# Reading a nanobody interface: a guided self-test

The surface covered by this binder is a greasy patch with a polar, partly charged rim. It belongs to 2-C-methyl-D-erythritol 2,4-cyclodiphosphate synthase from a Gammaproteobacteria bacterium, an enzyme of the non-mevalonate route to isoprenoids. The binder is a nanobody, which meets the target mainly through its three CDR loops. All structures and effects here are computed by a structure prediction model, and no experiment has confirmed them.

Target sequence: MTSDLRIGFGVDYHQIQKGNSMILGGIEIDCGYSIIAHSDGDIILHSVCDALLGAASMGDLGTVFTEDESTKNISSSVLLNQVLNLISKGSYQIVNLDITYVGEVPRISKHREKILSNLSKLMNLNEELLSIKSTTTDKLGAIGNREGIACYCSALIQKK

Starting nanobody: QVQLVESGGGLVQPGGSLRLSCAASRSISSYVELGWYRQAPGKERESVASHFKNGKTTYADSVKGRFTISRDNAKNTVYLQMNSLKPEDTAVYYCTTYKFYTNEESWGQGTQVTVSS

The two are predicted to dock like this:
């Protein structure tokens, strides 16, 4: 029995506007909308990062950054790599991840295989340990009106 | 850029104690992780202890319960209190810093700890 298992939960959301594309899970998707963010706004990768940090009791992305600030220009794929380095320094390994995207656009199901393949490469993790699902809010609220998107990630990690 | 200088090593008998210090040339409050590694002759470097910015600490299984890492941000100093020392703890001990944004690691020159009767 493993008493050294840890669960983490990451949440991220952003406003969106009419535009050309979004970057989600490190994949550019031409969907007629863009994310309003200083970075690439990749809420899939951000929620993954926060889930992993939370599982390791290391806080969230806001906690690990320095005040120095030029973080505005760093891609979310690079942030994920740095989070993975930090998880490794804590002597943790990833067991699995479960991701839920909430939004009216884009239709994640058409891109699921590409997103999972890219996450597998970025994280050096077998695709069988990764799951991405999607839903809408049934047109309720800001997300239902195409004004925002959300992503949730559960992560299981273990010591060693 | 940051200079790390370890001190406090030496020769000690089994069961004894030592306190290692690591003085940094710059503020340590911004580093996401401060750590101690060690390297015994003929072995690879191994992590001993880490102190994260949010206050979390981690330890190698071989030192858990015997070693304590701490920091003093006002003095820009990281400490490793080593109790109940064993011959297996004999190594050169290195202080490290890790800055998340730049993915930078910095290392000191090391201090020798020898545990021998």
């Amino acid at each position: 029995m493993t008493s050294d298992l840890r669960i983490g939960f990451g949440v991220d959301y952003h406003q969106i506007q009419k535009g050309n594309s979004m970057i989600l899970g490190g994949i550019e998707i031409d969907c007629g909308y863009s994310i309003i963010a200083h970075s690439d706004g990749d809420i899939i990768l951000h929620s993954v990062c926060d889930a992993l940090l939370g599982a390791a009791s290391m806080g969230d992305l806001g906690t690990v950054f320095t005040e120095d600030e030029s973080t505005k220009n760093i891609s979310s794929s690079v942030l994920l790599n740095q989070v993975l380095n930090l998880i490794s320094k804590g002597s943790y390994q990833i067991v699995n991840l479960d991701i839920t995207y909430v939004g009216e656009v884009p239709r994640i199901s058409k891109h699921r295989e590409k997103i999972l393949s890219n996450l597998s490469k970025l994280m050096n993790l077998n695709e069988e340990l990764l799951s991405i699902k999607s839903t809408t809010t049934d047109k309720l609220g800001a997300i239902g009106n195409r004004e925002g998107i959300a992503c949730y990630c559960s992560a299981l990690i273990q010591k060693k | 850029q940051v200079q790390l200088v370890e001190s406090g090593g030496g020769l000690v008998q089994p069961g004894g104690s030592l306190r290692l210090s690591c003085a940094a040339s710059r503020s340590i409050s911004s580093y996401v992780e401060l750590g101690w590694y060690r390297q015994a002759p003929g072995k690879e470097r191994e992590s001993v202890a880490s102190h994260f910015k949010n206050g979390k600490t981690t330890y190698a299984d071989s030192v858990k319960g015997r070693f304590t890492i701490s920091r003093d941000n006002a003095k820009n100093t990281v400490y490793l209190q080593m109790n109940s020392l064993k011959p297996e703890d004999t190594a050169v001990y290195y202080c490290t810093t890790y800055k998340f944004y730049t993915n930078e690691e910095s290392w000191g020159q090391g201090t020798q700890v020898t545990v021998s009767s």

Residues are numbered sequentially along each chain shown, not by an antibody scheme. On the target, Val64, Phe65, Leu79, Val83 and Leu86 form the greasy centre, while Arg6, Gln82, Asn85, Lys89 and Tyr92 add polar groups and charge. In the starting model, the binder's Phe100 (CDR3) sits over the centre, Phe52 (CDR2) rests on Met58 and Leu86, and Glu105 (CDR3) forms a salt bridge with Lys89. This nanobody is the first baseline; a variant replaces it only if predicted to bind better.

## 1. Phenylalanine 52 to tyrosine

Q: Before I put phenylalanine 52 to tyrosine, in CDR2, on the order sheet, tell me: does it hurt binding to the target?

A: Yes, binding is predicted to suffer, so the baseline stays. Phe52 lies against the target's Met58 and Leu86, and the model finds no dependable placement for Tyr52. The added hydroxyl probably suits these greasy neighbours less well than a plain ring.

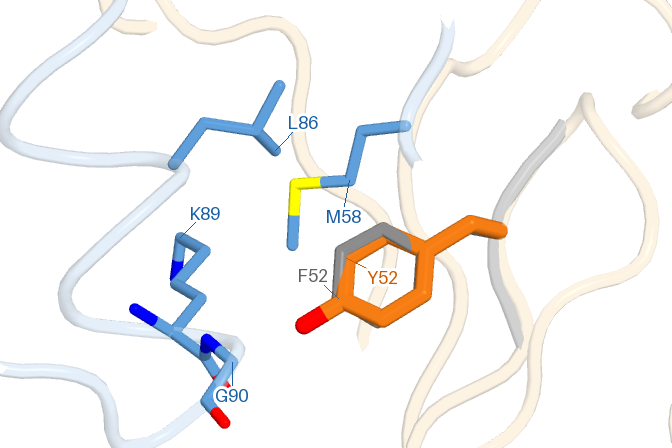
Phenylalanine 52 to tyrosine, with the old side chain gray, the new one orange and target residues Met58, Leu86, Lys89 and Gly90 blue, laid onto the earlier design's pose. Dashes in these pictures mark polar contacts in a single prediction; the discussion ignores those that don't recur across predictions.

## 2. Phenylalanine 100 to serine

Q: Is the variant with phenylalanine 100 to serine, in CDR3, an improvement over the baseline for binding the target?

A: No, it is a predicted step backward, and the baseline is unchanged. Phe100 touches the target's Val64, Phe65, Leu79, Gln82, Val83 and Leu86. Ser100 has no reliably modelled position. A small polar side chain likely cannot fill the space of a ring in so greasy a spot.

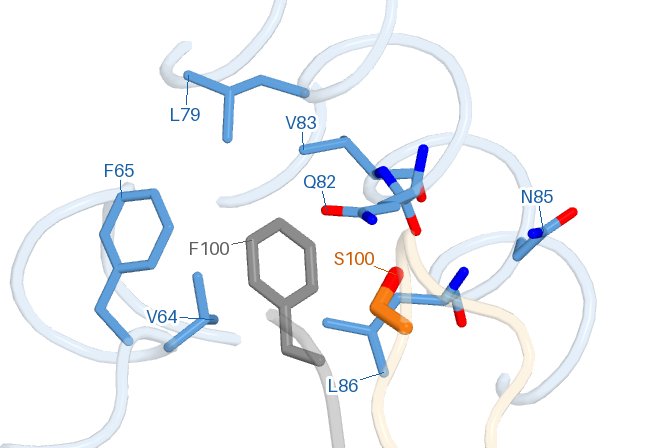
Phenylalanine 100 to serine, laid onto the earlier design's pose, with target residues Val64, Phe65, Leu79, Gln82, Val83, Asn85 and Leu86.

## 3. Lysine 56 to methionine, tyrosine 98 to threonine

Q: Could I trouble you to assess whether lysine 56 to methionine (CDR2) and tyrosine 98 to threonine (CDR3) together make this a better or a worse binder?

A: A worse binder, by prediction, so neither substitution is kept. Lys56 hydrogen-bonds to the target's Tyr92 and touches Ala56 and Ser57, despite having the like-charged Arg6 nearby. Tyr98 covers Leu86 and Lys89. Neither replacement settles into a trustworthy pose. Methionine cannot replace lysine's hydrogen bond and threonine has no ring, which may explain the loss, but the pair cannot be separated.

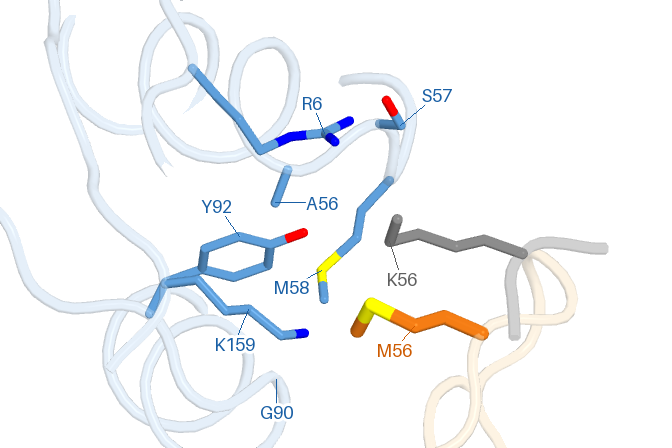
Lysine 56 to methionine, with target residues Arg6, Ala56, Ser57, Met58, Gly90, Tyr92 and Lys159.

## 4. Threonine 102 to serine

Q: Before I order threonine 102 to serine, in CDR3, tell me: does it hurt binding to the target?

A: No, it is predicted to be essentially neutral, and the baseline stays as it was. Thr102 makes only slight contact with the target's Gln82. In the variant, the backbone of Ser102 hydrogen-bonds to Glu69. The two side chains are alike, small and hydroxyl-bearing, so a small effect is unsurprising.

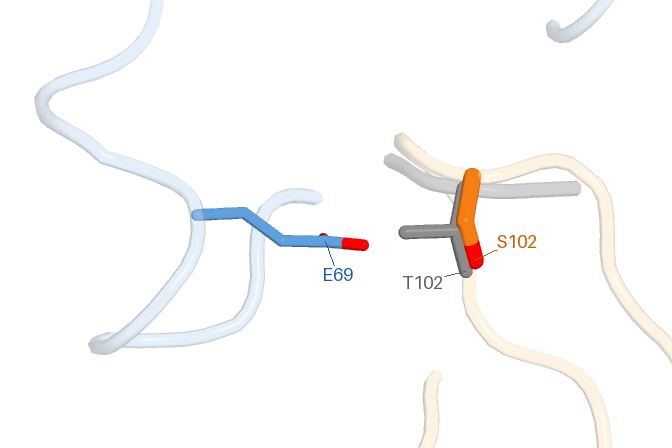
Threonine 102 to serine, with target residue Glu69.

## 5. Phenylalanine 52 to tryptophan, phenylalanine 100 to serine, asparagine 103 to alanine

Q: Is the variant carrying phenylalanine 52 to tryptophan (CDR2), phenylalanine 100 to serine and asparagine 103 to alanine (both CDR3) an improvement over the baseline?

A: No, it is a predicted step backward, and nothing carries forward. The model is unsure where all three new side chains go. Asn103 had touched the target's Gln82 and hydrogen-bonded to Asn85, a bond alanine's side chain cannot make. Serine at 100 was also predicted worse on its own, so it probably contributes here; the shares of the other two remain unknown.

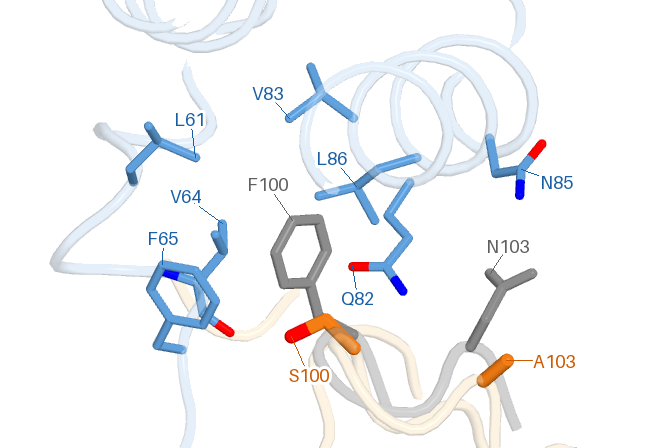
Phenylalanine 100 to serine and asparagine 103 to alanine, laid onto the earlier design's pose, with target residues Leu61, Val64, Phe65, Gln82, Val83, Asn85 and Leu86.

## 6. Glutamate 33 to tyrosine

Q: Could I trouble you to assess whether glutamate 33 to tyrosine, in CDR1, gives a better or a worse binder?

A: A much better binder, by prediction, and Tyr33 joins the baseline. Both side chains lie against the target's Lys89, but tyrosine probably offers it a broader, aromatic face. Elsewhere, the binder's Ser50 gains a side-chain hydrogen bond to the backbone of Lys89. Ser30 loses contact with Thr66, and Tyr101 loses its hydrogen bond to the backbone of Ser70.

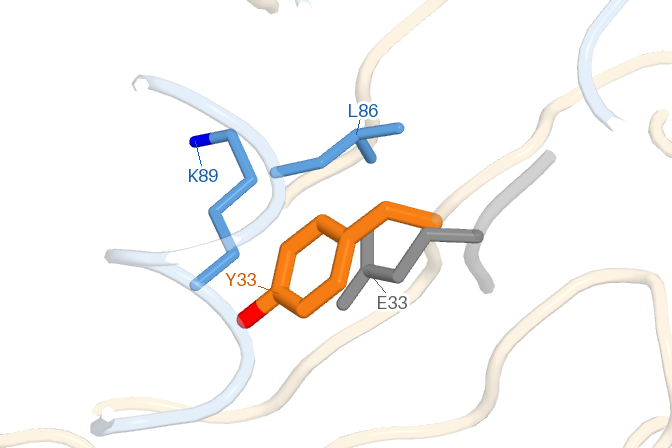
Glutamate 33 to tyrosine, with target residues Leu86 and Lys89.

## 7. Tyrosine 33 to arginine

Q: Before I put tyrosine 33 to arginine on the order sheet, tell me: does it hurt binding to the target?

A: Yes, binding is predicted to suffer, so Tyr33 stays. Arg33 still touches the target's Lys89, but now one positive charge faces another, and repulsion is the likely cost. Contacts from the binder's Phe52 to Lys89 and from Lys56 to the ring of Tyr92 also disappear.

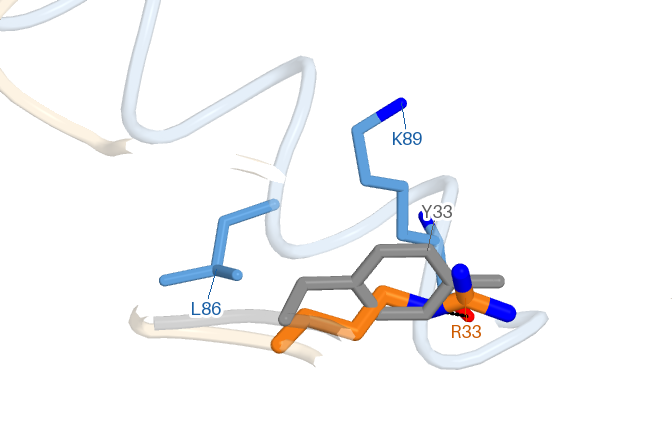
Tyrosine 33 to arginine, with target residues Leu86 and Lys89.

## 8. Tyrosine 101 to glycine

Q: Is the variant with tyrosine 101 to glycine, in CDR3, an improvement over the baseline?

A: Yes, a predicted improvement, and Gly101 is carried forward. Tyr101 had rested on the target's Glu69 and Lys72; Gly101 gives that up, while its backbone hydrogen-bonds to Gln82. Tyr98 also gains a hydrogen bond to Gln82, and Phe100 reaches Leu61. Removing a bulky side chain may let the loop settle closer. The price is Ser50's bond to Lys89 and Lys56's contact with Tyr92.

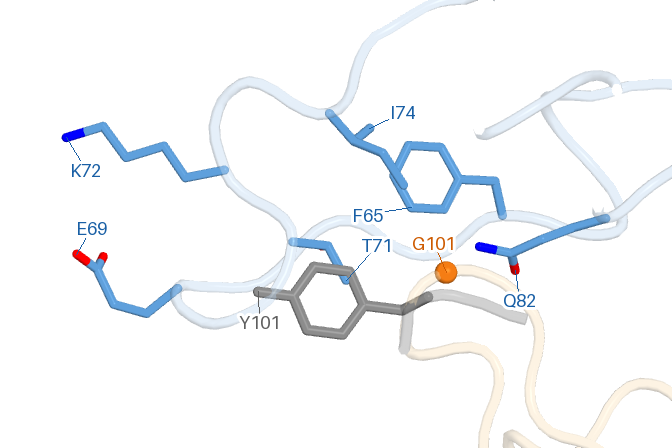
Tyrosine 101 to glycine, with target residues Phe65, Glu69, Thr71, Lys72, Ile74 and Gln82.

## 9. Tyrosine 33 to asparagine, phenylalanine 52 to tyrosine, tyrosine 98 to isoleucine

Q: Could I trouble you to assess whether tyrosine 33 to asparagine (CDR1), phenylalanine 52 to tyrosine (CDR2) and tyrosine 98 to isoleucine (CDR3) together give a better or a worse binder?

A: A far worse binder, by prediction; the baseline keeps all three original residues. None of the new side chains has a pose worth trusting. Two aromatic rings beside the target's Lys89 are gone, along with Tyr98's hydrogen bond to Gln82, which is a plausible cause. Tyrosine at 52 was predicted worse alone too, but the size of each share is unknown.

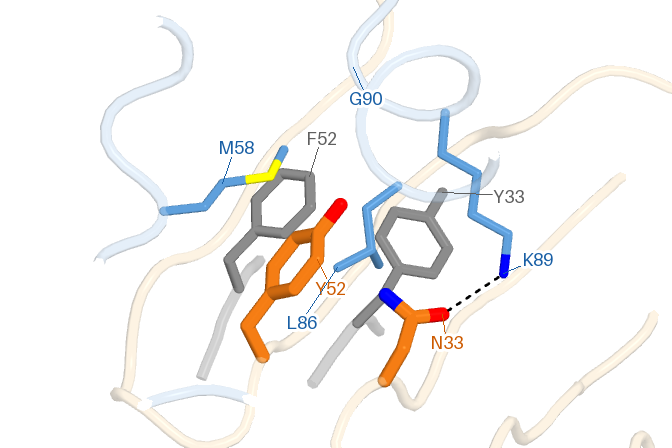
Phenylalanine 52 to tyrosine and tyrosine 33 to asparagine, with target residues Met58, Leu86, Lys89 and Gly90.

## 10. Glycine 101 to asparagine

Q: Before I order glycine 101 to asparagine, tell me: does it hurt binding to the target?

A: Yes, binding is predicted to suffer badly, and Gly101 stays. Asn101 lies against the target's Phe65, but the backbone hydrogen bond to Gln82 is lost, as is Tyr98's bond to the same residue. A new bond from Asn103 to Asn85 does not make up for it. Even a mid-sized side chain seems to disturb the loop here.

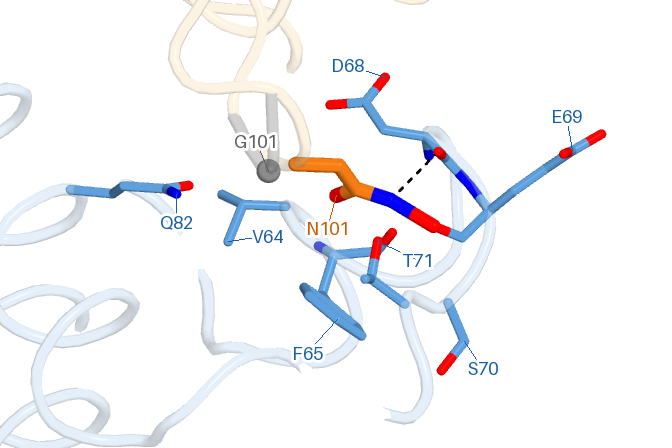
Glycine 101 to asparagine, with target residues Val64, Phe65, Asp68, Glu69, Ser70, Thr71 and Gln82.

## 11. Asparagine 54 to serine, threonine 58 to glutamine, threonine 102 to isoleucine

Q: Is the variant with asparagine 54 to serine, threonine 58 to glutamine (both CDR2) and threonine 102 to isoleucine (CDR3) an improvement over the baseline?

A: Yes, a predicted improvement, and all three are carried forward. Ser54 keeps the hydrogen bond to the backbone of the target's Ser57 and the contact with Met58. Thr58 had only grazed Lys159, whereas Gln58 touches Gly90 and hydrogen-bonds to its backbone. Ile102 stays at the edge, as threonine did. Lys53 gains a bond to the backbone of Thr63. Glutamine's longer polar side chain may help, though the three were never tested apart.

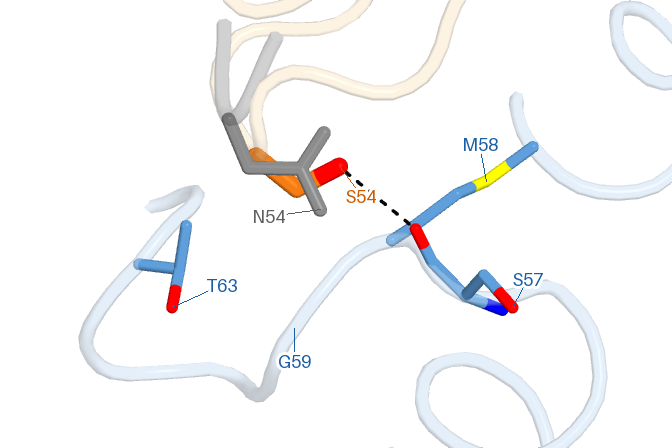
Asparagine 54 to serine, with target residues Ser57, Met58, Gly59 and Thr63.

## 12. Lysine 56 to histidine, glutamine 58 to isoleucine, asparagine 103 to leucine

Q: Could I trouble you to assess whether lysine 56 to histidine, glutamine 58 to isoleucine (both CDR2) and asparagine 103 to leucine (CDR3) together give a better or a worse binder?

A: A far worse binder, by prediction, so none is kept. His56 retains the hydrogen bond to the target's Tyr92, and Leu103 still touches Gln82. Ile58 reaches Gly90 and Tyr92 but cannot make glutamine's hydrogen bond. Meanwhile, Tyr98 gains a bond to Asn85 and Lys99 a salt bridge with Asp68. That one lost bond hardly explains so large a drop.

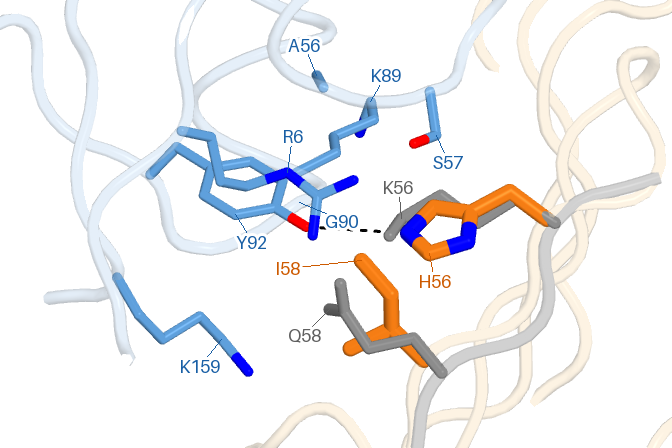
Lysine 56 to histidine and glutamine 58 to isoleucine, with target residues Arg6, Ala56, Ser57, Lys89, Gly90, Tyr92 and Lys159.

## 13. Serine 54 to asparagine, glycine 101 to tryptophan

Q: Before I put serine 54 to asparagine (CDR2) and glycine 101 to tryptophan (CDR3) on the order sheet, tell me: do they hurt binding to the target?

A: Yes, binding is predicted to suffer badly, and the baseline holds. Trp101 touches the target's Phe65, Thr66, Thr71 and Ile74 and keeps the backbone bond to Gln82. Yet Phe100 loses Leu61, Phe52 loses Lys89, Tyr98 loses its bond to Gln82, and Asn54 no longer touches Met58. The large side chain probably displaces its neighbours, though the pair was not separated.

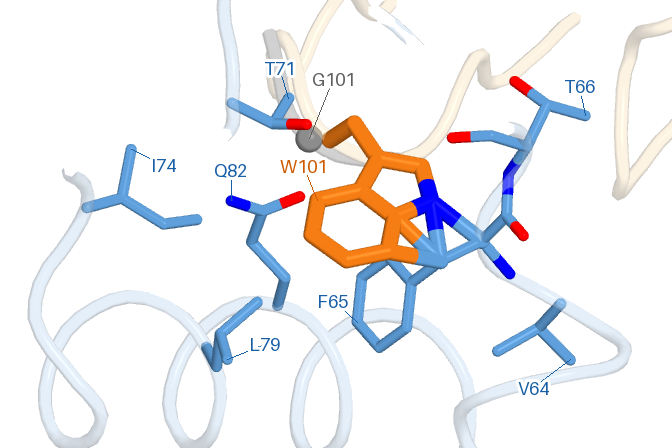
Glycine 101 to tryptophan, with target residues Val64, Phe65, Thr66, Thr71, Ile74, Leu79 and Gln82.

## 14. Valine 32 to alanine, lysine 53 to leucine

Q: Is the variant with valine 32 to alanine (CDR1) and lysine 53 to leucine (CDR2) an improvement over the baseline?

A: Yes, a predicted improvement, and both substitutions enter the baseline. Ala32 still touches the target's Leu86 but gives up Val64. Leu53 loses lysine's hydrogen bond to the backbone of Thr63 and only brushes Thr63 and Val64. Fewer contacts accompany a better prediction, so the contacts do not explain this gain, nor show which substitution drives it.

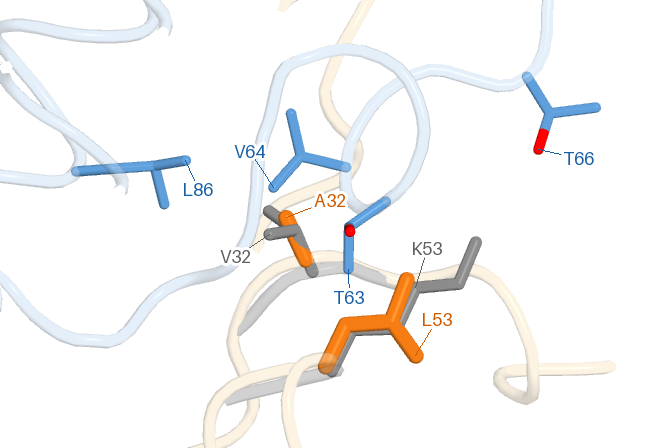
Valine 32 to alanine and lysine 53 to leucine, with target residues Thr63, Val64, Thr66 and Leu86.

## 15. Serine 30 to threonine, tyrosine 98 to leucine

Q: Could I trouble you to assess whether serine 30 to threonine (CDR1) and tyrosine 98 to leucine (CDR3) together give a better or a worse binder?

A: A far worse binder, by prediction, and neither is kept. Tyr98 hydrogen-bonds to the target's Gln82 and touches Asn85, Leu86 and Lys89 as well; Leu98 holds only Leu86. Thr30 gains Thr66, and Phe52 gains Leu86. Losing a ring that also carries a polar group is the likelier cause, though the two changes came together.

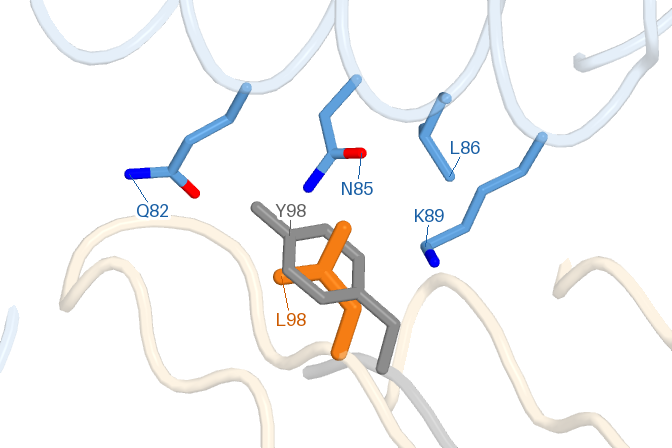
Tyrosine 98 to leucine, with target residues Gln82, Asn85, Leu86 and Lys89.

## The best design and what this target wants

The best design is the variant that brought in Ala32 and Leu53. It also carries Tyr33, Ser54, Gln58, Gly101 and Ile102, and is predicted to bind far better than the starting nanobody.

Best sequence: QVQLVESGGGLVQPGGSLRLSCAASRSISSYAYLGWYRQAPGKERESVASHFLSGKTQYADSVKGRFTISRDNAKNTVYLQMNSLKPEDTAVYYCTTYKFGINEESWGQGTQVTVSS

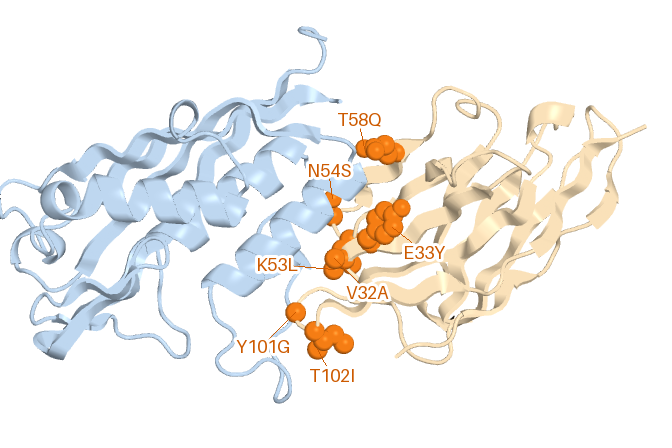
The whole final complex, with the target pale blue, the binder pale orange and the side chains that differ from the start shown as orange spheres.

The predictions favor a large greasy ring at binder position 100, set into the target's patch around Val64, Phe65 and Leu86; serine is unfavorable there. Position 52 favors phenylalanine: tyrosine does worse alone, and tryptophan appears only in a losing combination.

Around the target's Lys89, tyrosine at 33 beats both glutamate and arginine, so avoid placing a positive charge there. Tyrosine at 98 combines a ring with a hydrogen bond to Gln82. Threonine, isoleucine and leucine all accompany losses there, though always alongside other changes.

Position 101 wants glycine. Tyrosine and asparagine are each predicted worse, and tryptophan falls in a losing pair, so extra contacts from a bulky side chain are no safe guide.

At the rim, the evidence is softer. Lysine 56, glutamine 58 and asparagine 103 look worth keeping for their polar contacts, but they were changed only in groups. Serine at 54, alanine at 32 and leucine at 53 also arrived in company, so their separate worth is open. Position 102 seems tolerant of small changes, and Glu105, never varied, keeps its salt bridge with Lys89.